Changing a minibinder against the SCP2 domain of peroxisomal multifunctional enzyme type 2

The target is the SCP2 domain of mouse peroxisomal multifunctional enzyme type 2.

Target sequence: SALVFGEIGRRLKSVGREVVKKANAVFEWHITKGGTVAAKWTIDLKSGSGEVYQGPAKGSADVTIIISDEDFMEVVFGKLDPQKAFFSGRLKARGNIMLSQKLQMILKDYAKL

Starting binder sequence: SLSKEDEEELEDILKRLKKRFKKLGLGDKFEKILEKAEEKKIEDLFVKLFKMLLEYYEKNGDFMPEELEKQFNEDIEAAREFLKRLRKKRQ

This is the structural model for those sequences.
Amino acid sequence: SALVFGEIGRRLKSVGREVVKKANAVFEWHITKGGTVAAKWTIDLKSGSGEVYQGPAKGSADVTIIISDEDFMEVVFGKLDPQKAFFSGRLKARGNIMLSQKLQMILKDYAKL
Amino acid sequence: SLSKEDEEELEDILKRLKKRFKKLGLGDKFEKILEKAEEKKIEDLFVKLFKMLLEYYEKNGDFMPEELEKQFNEDIEAAREFLKRLRKKRQ
């Protein structure tokens, strides 16, 4: 999953302002392996052109997404529908649940992931 | 098939969602989705409803009132928890 977060960060350099306008939120990701959190990543789309960094949100997150490394990769590569993942329990969201699902749509449209 | 208790809980969740979708002008689309719903595919029903909500968000630039957004989040989480309980019963 680290390579994907890195790529998102790189793509924000060219499309970040538009993505920030659409999202206007901070997304904290808990990537799990074997049921435990293996990594945390933050996608900050609240100001400027956005930023992606490893670790928890430096401020408050608007939504926290919990997903296994395998399921995260399947969502990113279009093999797992994020709404199906949510209702089947493979993706968990705390905070603004609708916003967690909108992010995938925004990144697909603007970051071409 | 669903127990009477599960059917009542499902109907309650759907009644609340119907109210929310009506406030967005999506009452007719909600009813069409319900008419086509199959009893065995409750997860697919909720996925379709959630996708309709997300389409509204994309088209309308987040004009949803804060309280309605909160109510949708609550009802969507209730649907998720309902499906979780159903999956446990099948074990």

All structures and binding changes described here are computed predictions, not measurements.

The first variant combines F50→Y and L54→Q in binder helix 3, where F50 touches target Q83, F87 and Q101, and L54 touches target Q83, Q101 and M105. Computationally, it binds less favorably than the starting design, which remains the parent sequence. Y50 adds hydrogen bonds, including to target S100 and the I97 backbone, and Q54 bonds to target Q83 and Q104. These bonds may not repay the cost of stripping water from the new polar groups.

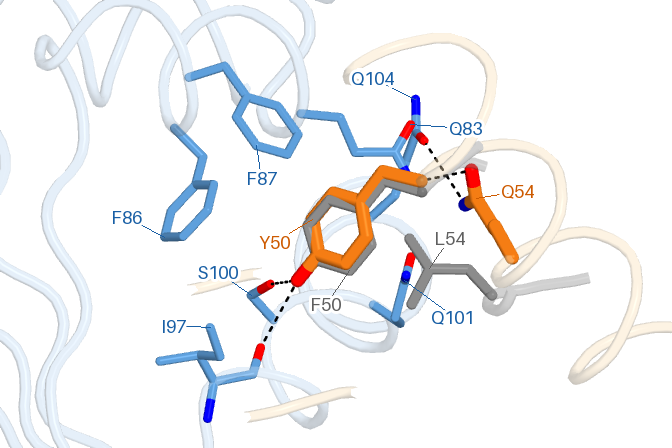
F50→Y and L54→Q, with old side chains gray, new ones orange, and target residues including Q83, S100 and Q104 blue. Only one of the repeated predictions is pictured each time, with dashes for its possible hydrogen bonds; the description keeps to bonds found in a majority of the models.

In binder helix 4, I76→F changes a residue lying against target F86 and F87, and A79→G one that grazes F87. Against the target, the pair is predicted to make a slightly better binder, and it becomes the parent sequence. F76 keeps only the F87 contact, while G79 stays marginal. Pairing aromatic rings may help, but neither mutation is tested alone.

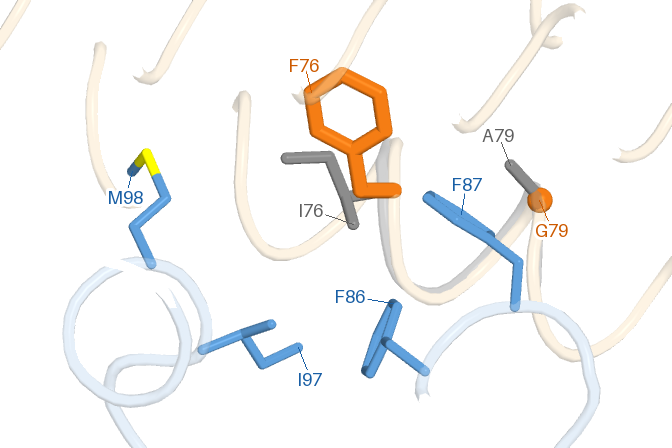
I76→F and A79→G beside target F86, F87 and M98.

R80→A shortens a helix 4 arginine that hydrogen bonds to the target backbone at F86 and L91 and touches target F86 and K92. Predicted affinity probably stays level with the parent sequence, which is kept. A80 contacts target F86 and F87, and binder D62 gains a salt bridge to target K22. The arginine's bonds seem dispensable or easily offset.

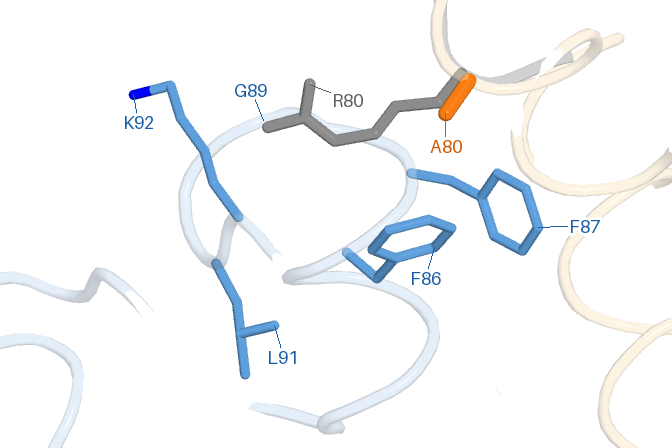
R80→A near target F86, L91 and K92.

F46→K and V47→Q alter helix 3, where F46 rests on target F87 and V47 meets target Q83, K84 and F87. Modelled binding trails far behind the parent sequence, and both mutations are dropped. The binder cannot be placed reliably, so there are no new contacts to read. A likely cause is that charged and polar side chains make poor cover for the nonpolar ring of target F87.

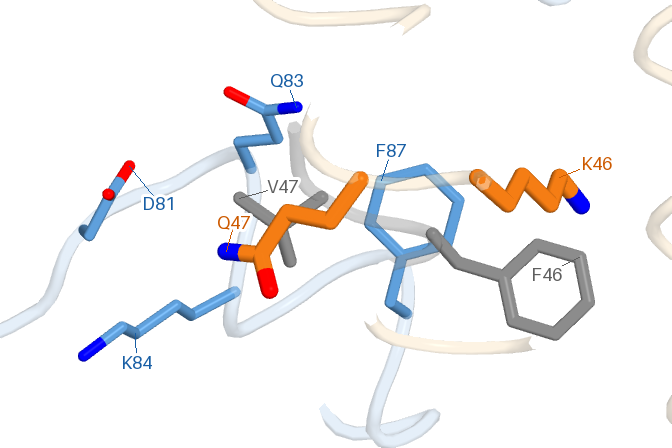
F46→K and V47→Q with target Q83, K84 and F87.

The next variant carries F46→M, Y57→D and N73→Y. In helix 3, F46 touches target F87 and Y57 touches target M98 and K102, while N73 in helix 4 hydrogen bonds to target N96 and the I97 and M98 backbone. The set is predicted to be detrimental to binding and is discarded. M46 still reaches F87, Y73 spreads along target G95 to M98, and D57 gains a salt bridge to K102 as binder D62 loses its own. Binder F50 and F72 lose contact with M98, so poorer enclosure of that methionine may contribute.

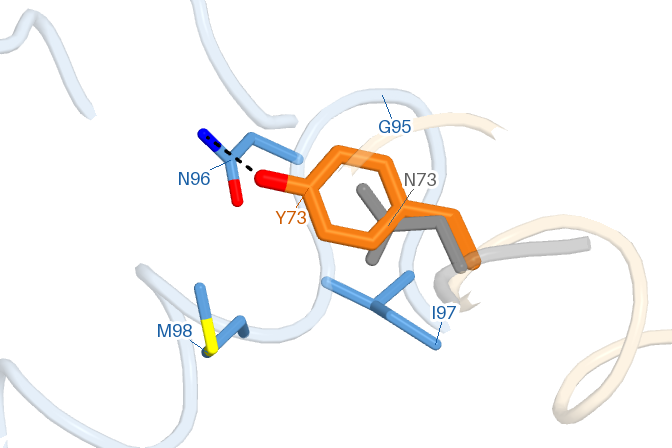
N73→Y alongside target G95, N96, I97 and M98.

L53→A trims a helix 3 leucine that contacts target M98. Computationally, this binder compares slightly favorably with the parent sequence and replaces it. A53 hardly reaches M98, but binder L54 now meets it, while binder E69 no longer does. The smaller side chain may let the methionine settle differently against the helix.

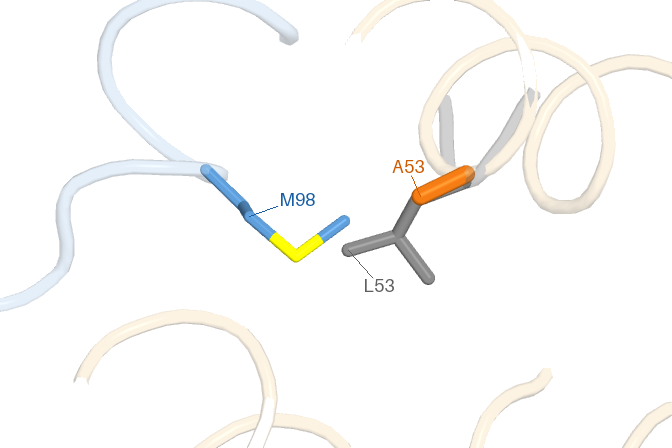
L53→A next to target M98.

E58→K reverses a helix 3 charge close to the similarly negative target D109, and D62→L replaces a loop residue salt-bridged to target K102. Together they make for an essentially unchanged binder in the prediction, so the parent sequence stands. K58 only brushes target M105 and D109. L62 lies against target K22, K102 and I106, with a backbone hydrogen bond to K102, perhaps trading the salt bridge for packing of similar worth.

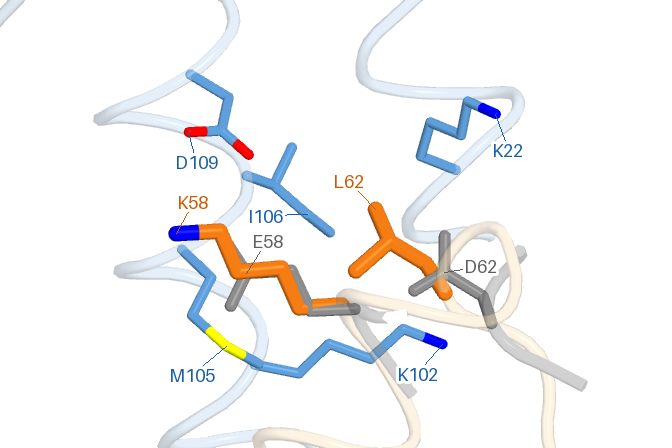
E58→K and D62→L among target K22, K102, I106 and D109.

L54→F enlarges a helix 3 residue nestled among target Q83, M98, Q101 and M105, and R87→N shortens a helix 4 residue that hydrogen bonds to the target backbone at F87 and S88. Expected affinity sinks far below that of the parent sequence, and neither is kept. F54 touches target Q101, K102 and M105 but leaves Q83 and M98, N87 makes no lasting contact, and binder K51 loses its hydrogen bond to Q83. An ill-fitting ring, the missing arginine, or both could be responsible.

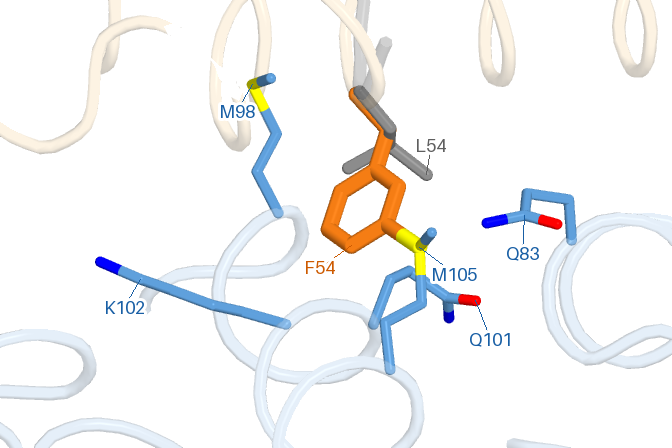
L54→F with target Q83, M98, Q101 and M105.

D62→L and R80→A now accompany E66→P in helix 4. Binder D62 pairs with target K102, R80 bonds to the target backbone at F86 and L91, and E66 has no stable target partner. Predicted binding resembles that of the parent sequence, which is retained. L62 meets target K22, K102 and M105, A80 meets target F86 and F87, and P66 stays off the interface. Nonpolar contact again seems an adequate substitute at 62 and 80.

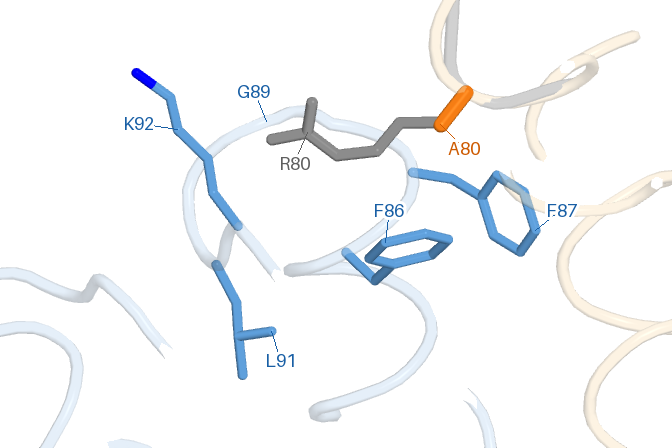
R80→A facing target F86, F87 and L91.

Applied alone, D62→L, which removes the loop's salt bridge to target K102, is predicted to be neutral for binding, and the parent sequence is unchanged. L62 sits against target K22 and I106 and makes a backbone hydrogen bond with K102. Isolating the mutation supports the idea of an even exchange.

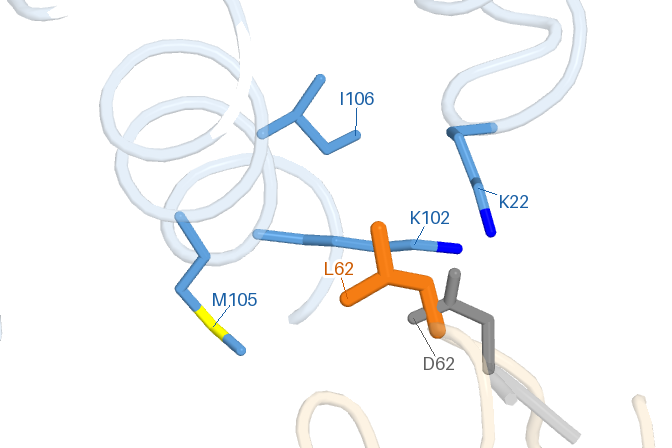
D62→L near target K22, K102 and I106.

Another variant joins D62→L to F50→M and F63→K. Binder F50 contacts target Q83, F86, F87, M98 and Q101, D62 pairs with target K102, and its loop neighbor F63 has no persistent target contact. Computationally, this binder binds more favorably, and all three mutations enter the parent sequence. M50 keeps the same partners, L62 repeats its contacts with K22, K102 and I106, K63 stays clear, and binder F76 reaches target M98. Since D62→L alone is neutral, the gain presumably needs M50, K63 or the combination. Flexible methionine may fit more comfortably, but the contacts do not settle it.

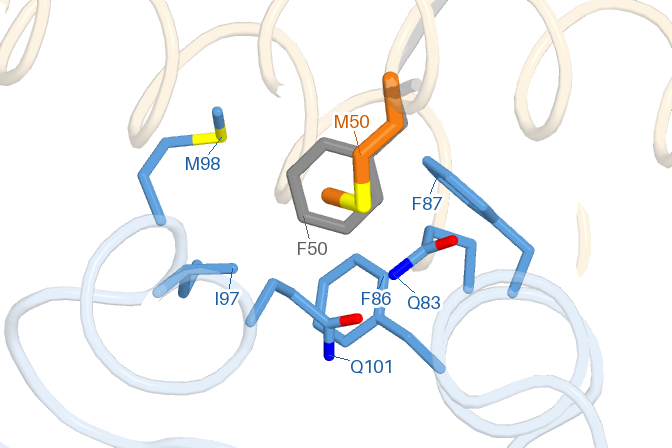
F50→M among target Q83, F86, F87, M98 and Q101.

N73→V and R80→I replace helix 4 hydrogen bonders: N73 engages target N96 and the I97 and M98 backbone, and R80 the target backbone at F86, G89 and L91. The pair makes for a binder of about equal predicted strength and is not adopted. V73 still touches target N96, I97 and M98, and I80 touches target F86 and F87. Packing by these branched side chains may make up for the lost bonds.

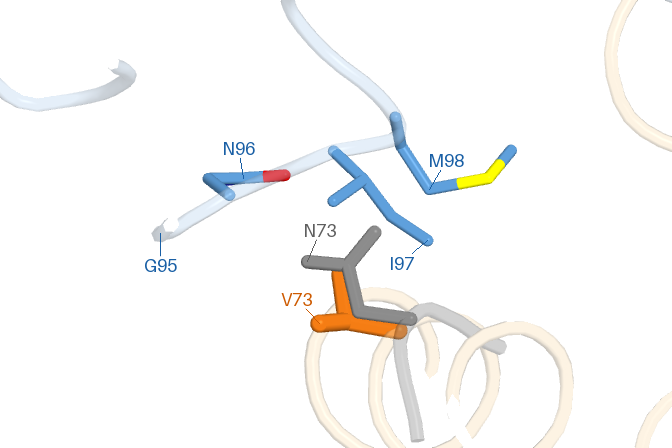
N73→V beside target N96, I97 and M98.

I42→P and L49→I change helix 3 residues with no regular target contact, while E77→M changes a helix 4 residue touching target I97. Computed affinity probably stays level, so the parent sequence carries on. P42 and I49 remain out of contact and M77 still meets I97, suggesting that this contact does not depend on charge.

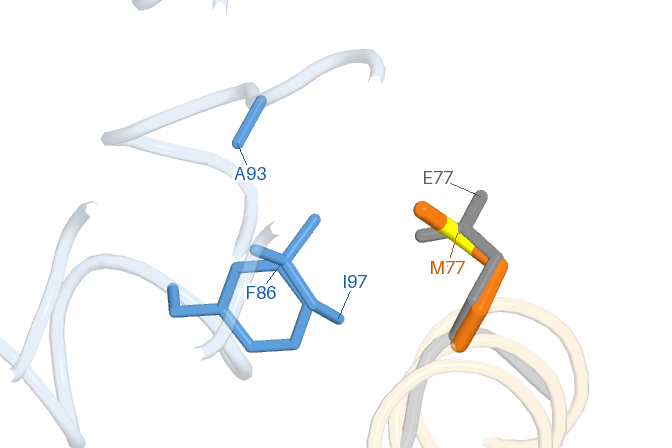
E77→M with target F86, A93 and I97.

E39→K in a binder loop and K48→E in helix 3 reverse charges that do not engage the target, and R80→A again removes the bonds to the target backbone. Modelled binding resembles that of the parent sequence, and none is kept. K39 and E48 find no target partner, and A80 rests against target F86 and F87, further evidence that position 80 is permissive.

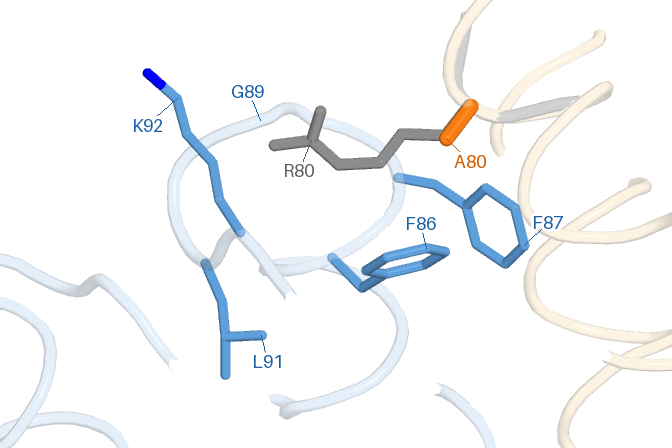
R80→A alongside target F86, G89 and L91.

E9→L alters a helix 1 residue outside the interface, and E77→K reverses the charge beside target I97. The pair is predicted to be neutral for binding, leaving the parent sequence in place. L9 makes no stable contact, and K77 still touches I97. Glutamate, methionine and lysine may all offer it a similar stretch of hydrocarbon.

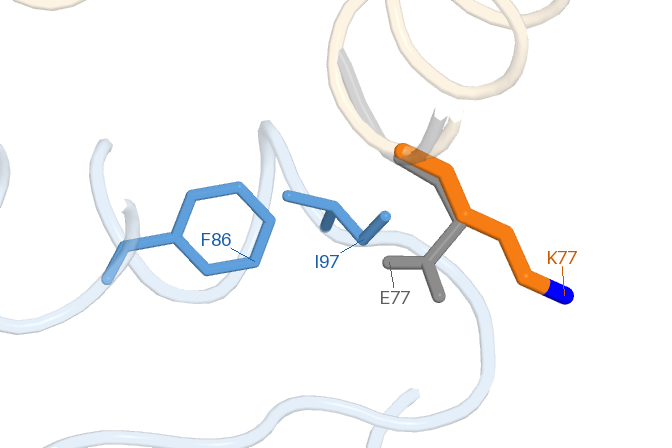
E77→K near target F86 and I97.

F72→V and F76→L remove rings from helix 4, where F72 skims target M98 and F76 contacts target F87 and M98. Computationally, the variant binds unfavorably compared with the parent sequence and is set aside. V72 loses touch with the target and L76 keeps only F87. Hydrogen bonds from binder E69 to target N96 and from binder N73 to the target I97 backbone disappear. Binder E43 and D44 gain salt bridges to target K84, which apparently cannot offset the looser fit around M98.

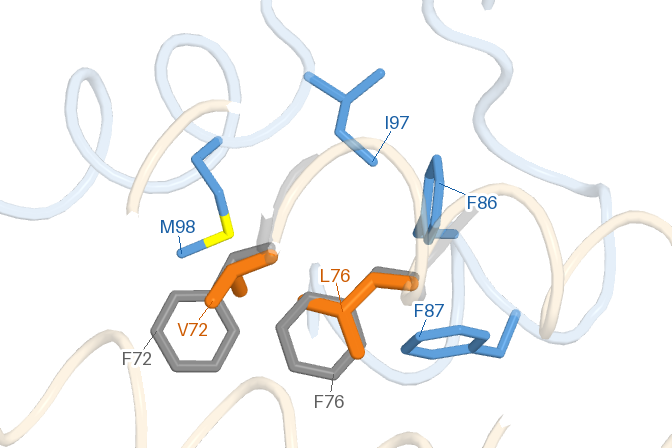
F72→V and F76→L with target F87, I97 and M98.

Y57→I, F76→L and R87→L span helices 3 and 4. Y57 touches target M98 and K102, F76 touches target F87 and M98, and R87 bonds to the target backbone at F87 and S88. The set is predicted to make a worse binder than the parent sequence and is rejected. I57 keeps only K102, L76 retains both partners, and L87 scarcely reaches S88. Binder M50 also leaves M98. Thinner cover of that methionine and the lost arginine bonds are plausible causes, though they cannot be separated.

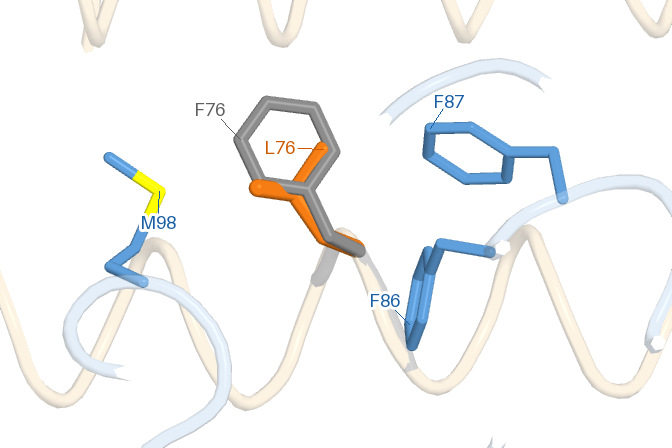
F76→L beside target F86, F87 and M98.

The best design overall carries F50→M, L53→A, D62→L, F63→K, I76→F and A79→G. It is predicted to bind far better than the starting design, with a confidently modelled interface.

Final binder sequence: SLSKEDEEELEDILKRLKKRFKKLGLGDKFEKILEKAEEKKIEDLFVKLMKMALEYYEKNGLKMPEELEKQFNEDFEAGREFLKRLRKKRQ

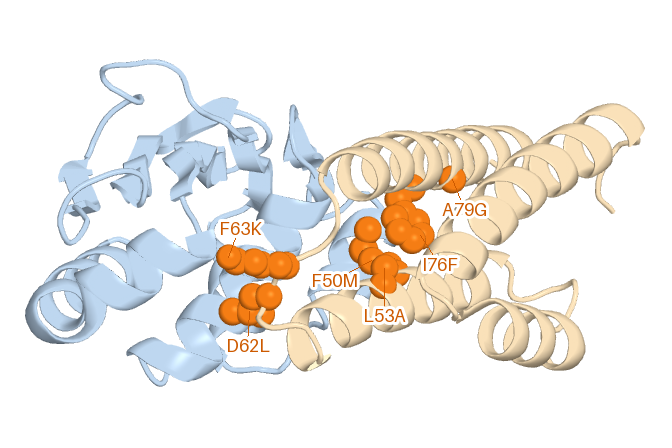
The final complex, with the target pale blue, the binder pale orange, and side chains that differ from the start as orange spheres.

For this target, the predictions favor a well-fitted nonpolar surface around its F87 and M98, supplied by binder helices 3 and 4. On the binder, that means hydrophobic F46 and V47, methionine at 50, leucine at 54, aromatic rings at 57, 72 and 76, and a slight preference for a small residue at 53. Around this core, the favored design keeps binder K51 paired with target D81 and Q83, and binder R87 bonded to the target backbone at F87 and S88. Most of these preferences are inferred from combined mutations, and K51 is never varied.

Other binder positions look more forgiving: 62 accepts aspartate or leucine, 73 asparagine or valine, 77 either charge or methionine, and 80 arginine, alanine or isoleucine. The predictions disfavor variants that put polar groups at 46, 47, 50 or 54, enlarge 54, strip the rings near target M98, or replace binder R87. Added hydrogen bonds and salt bridges do not rescue predicted binding in the variants that disturb this nonpolar core.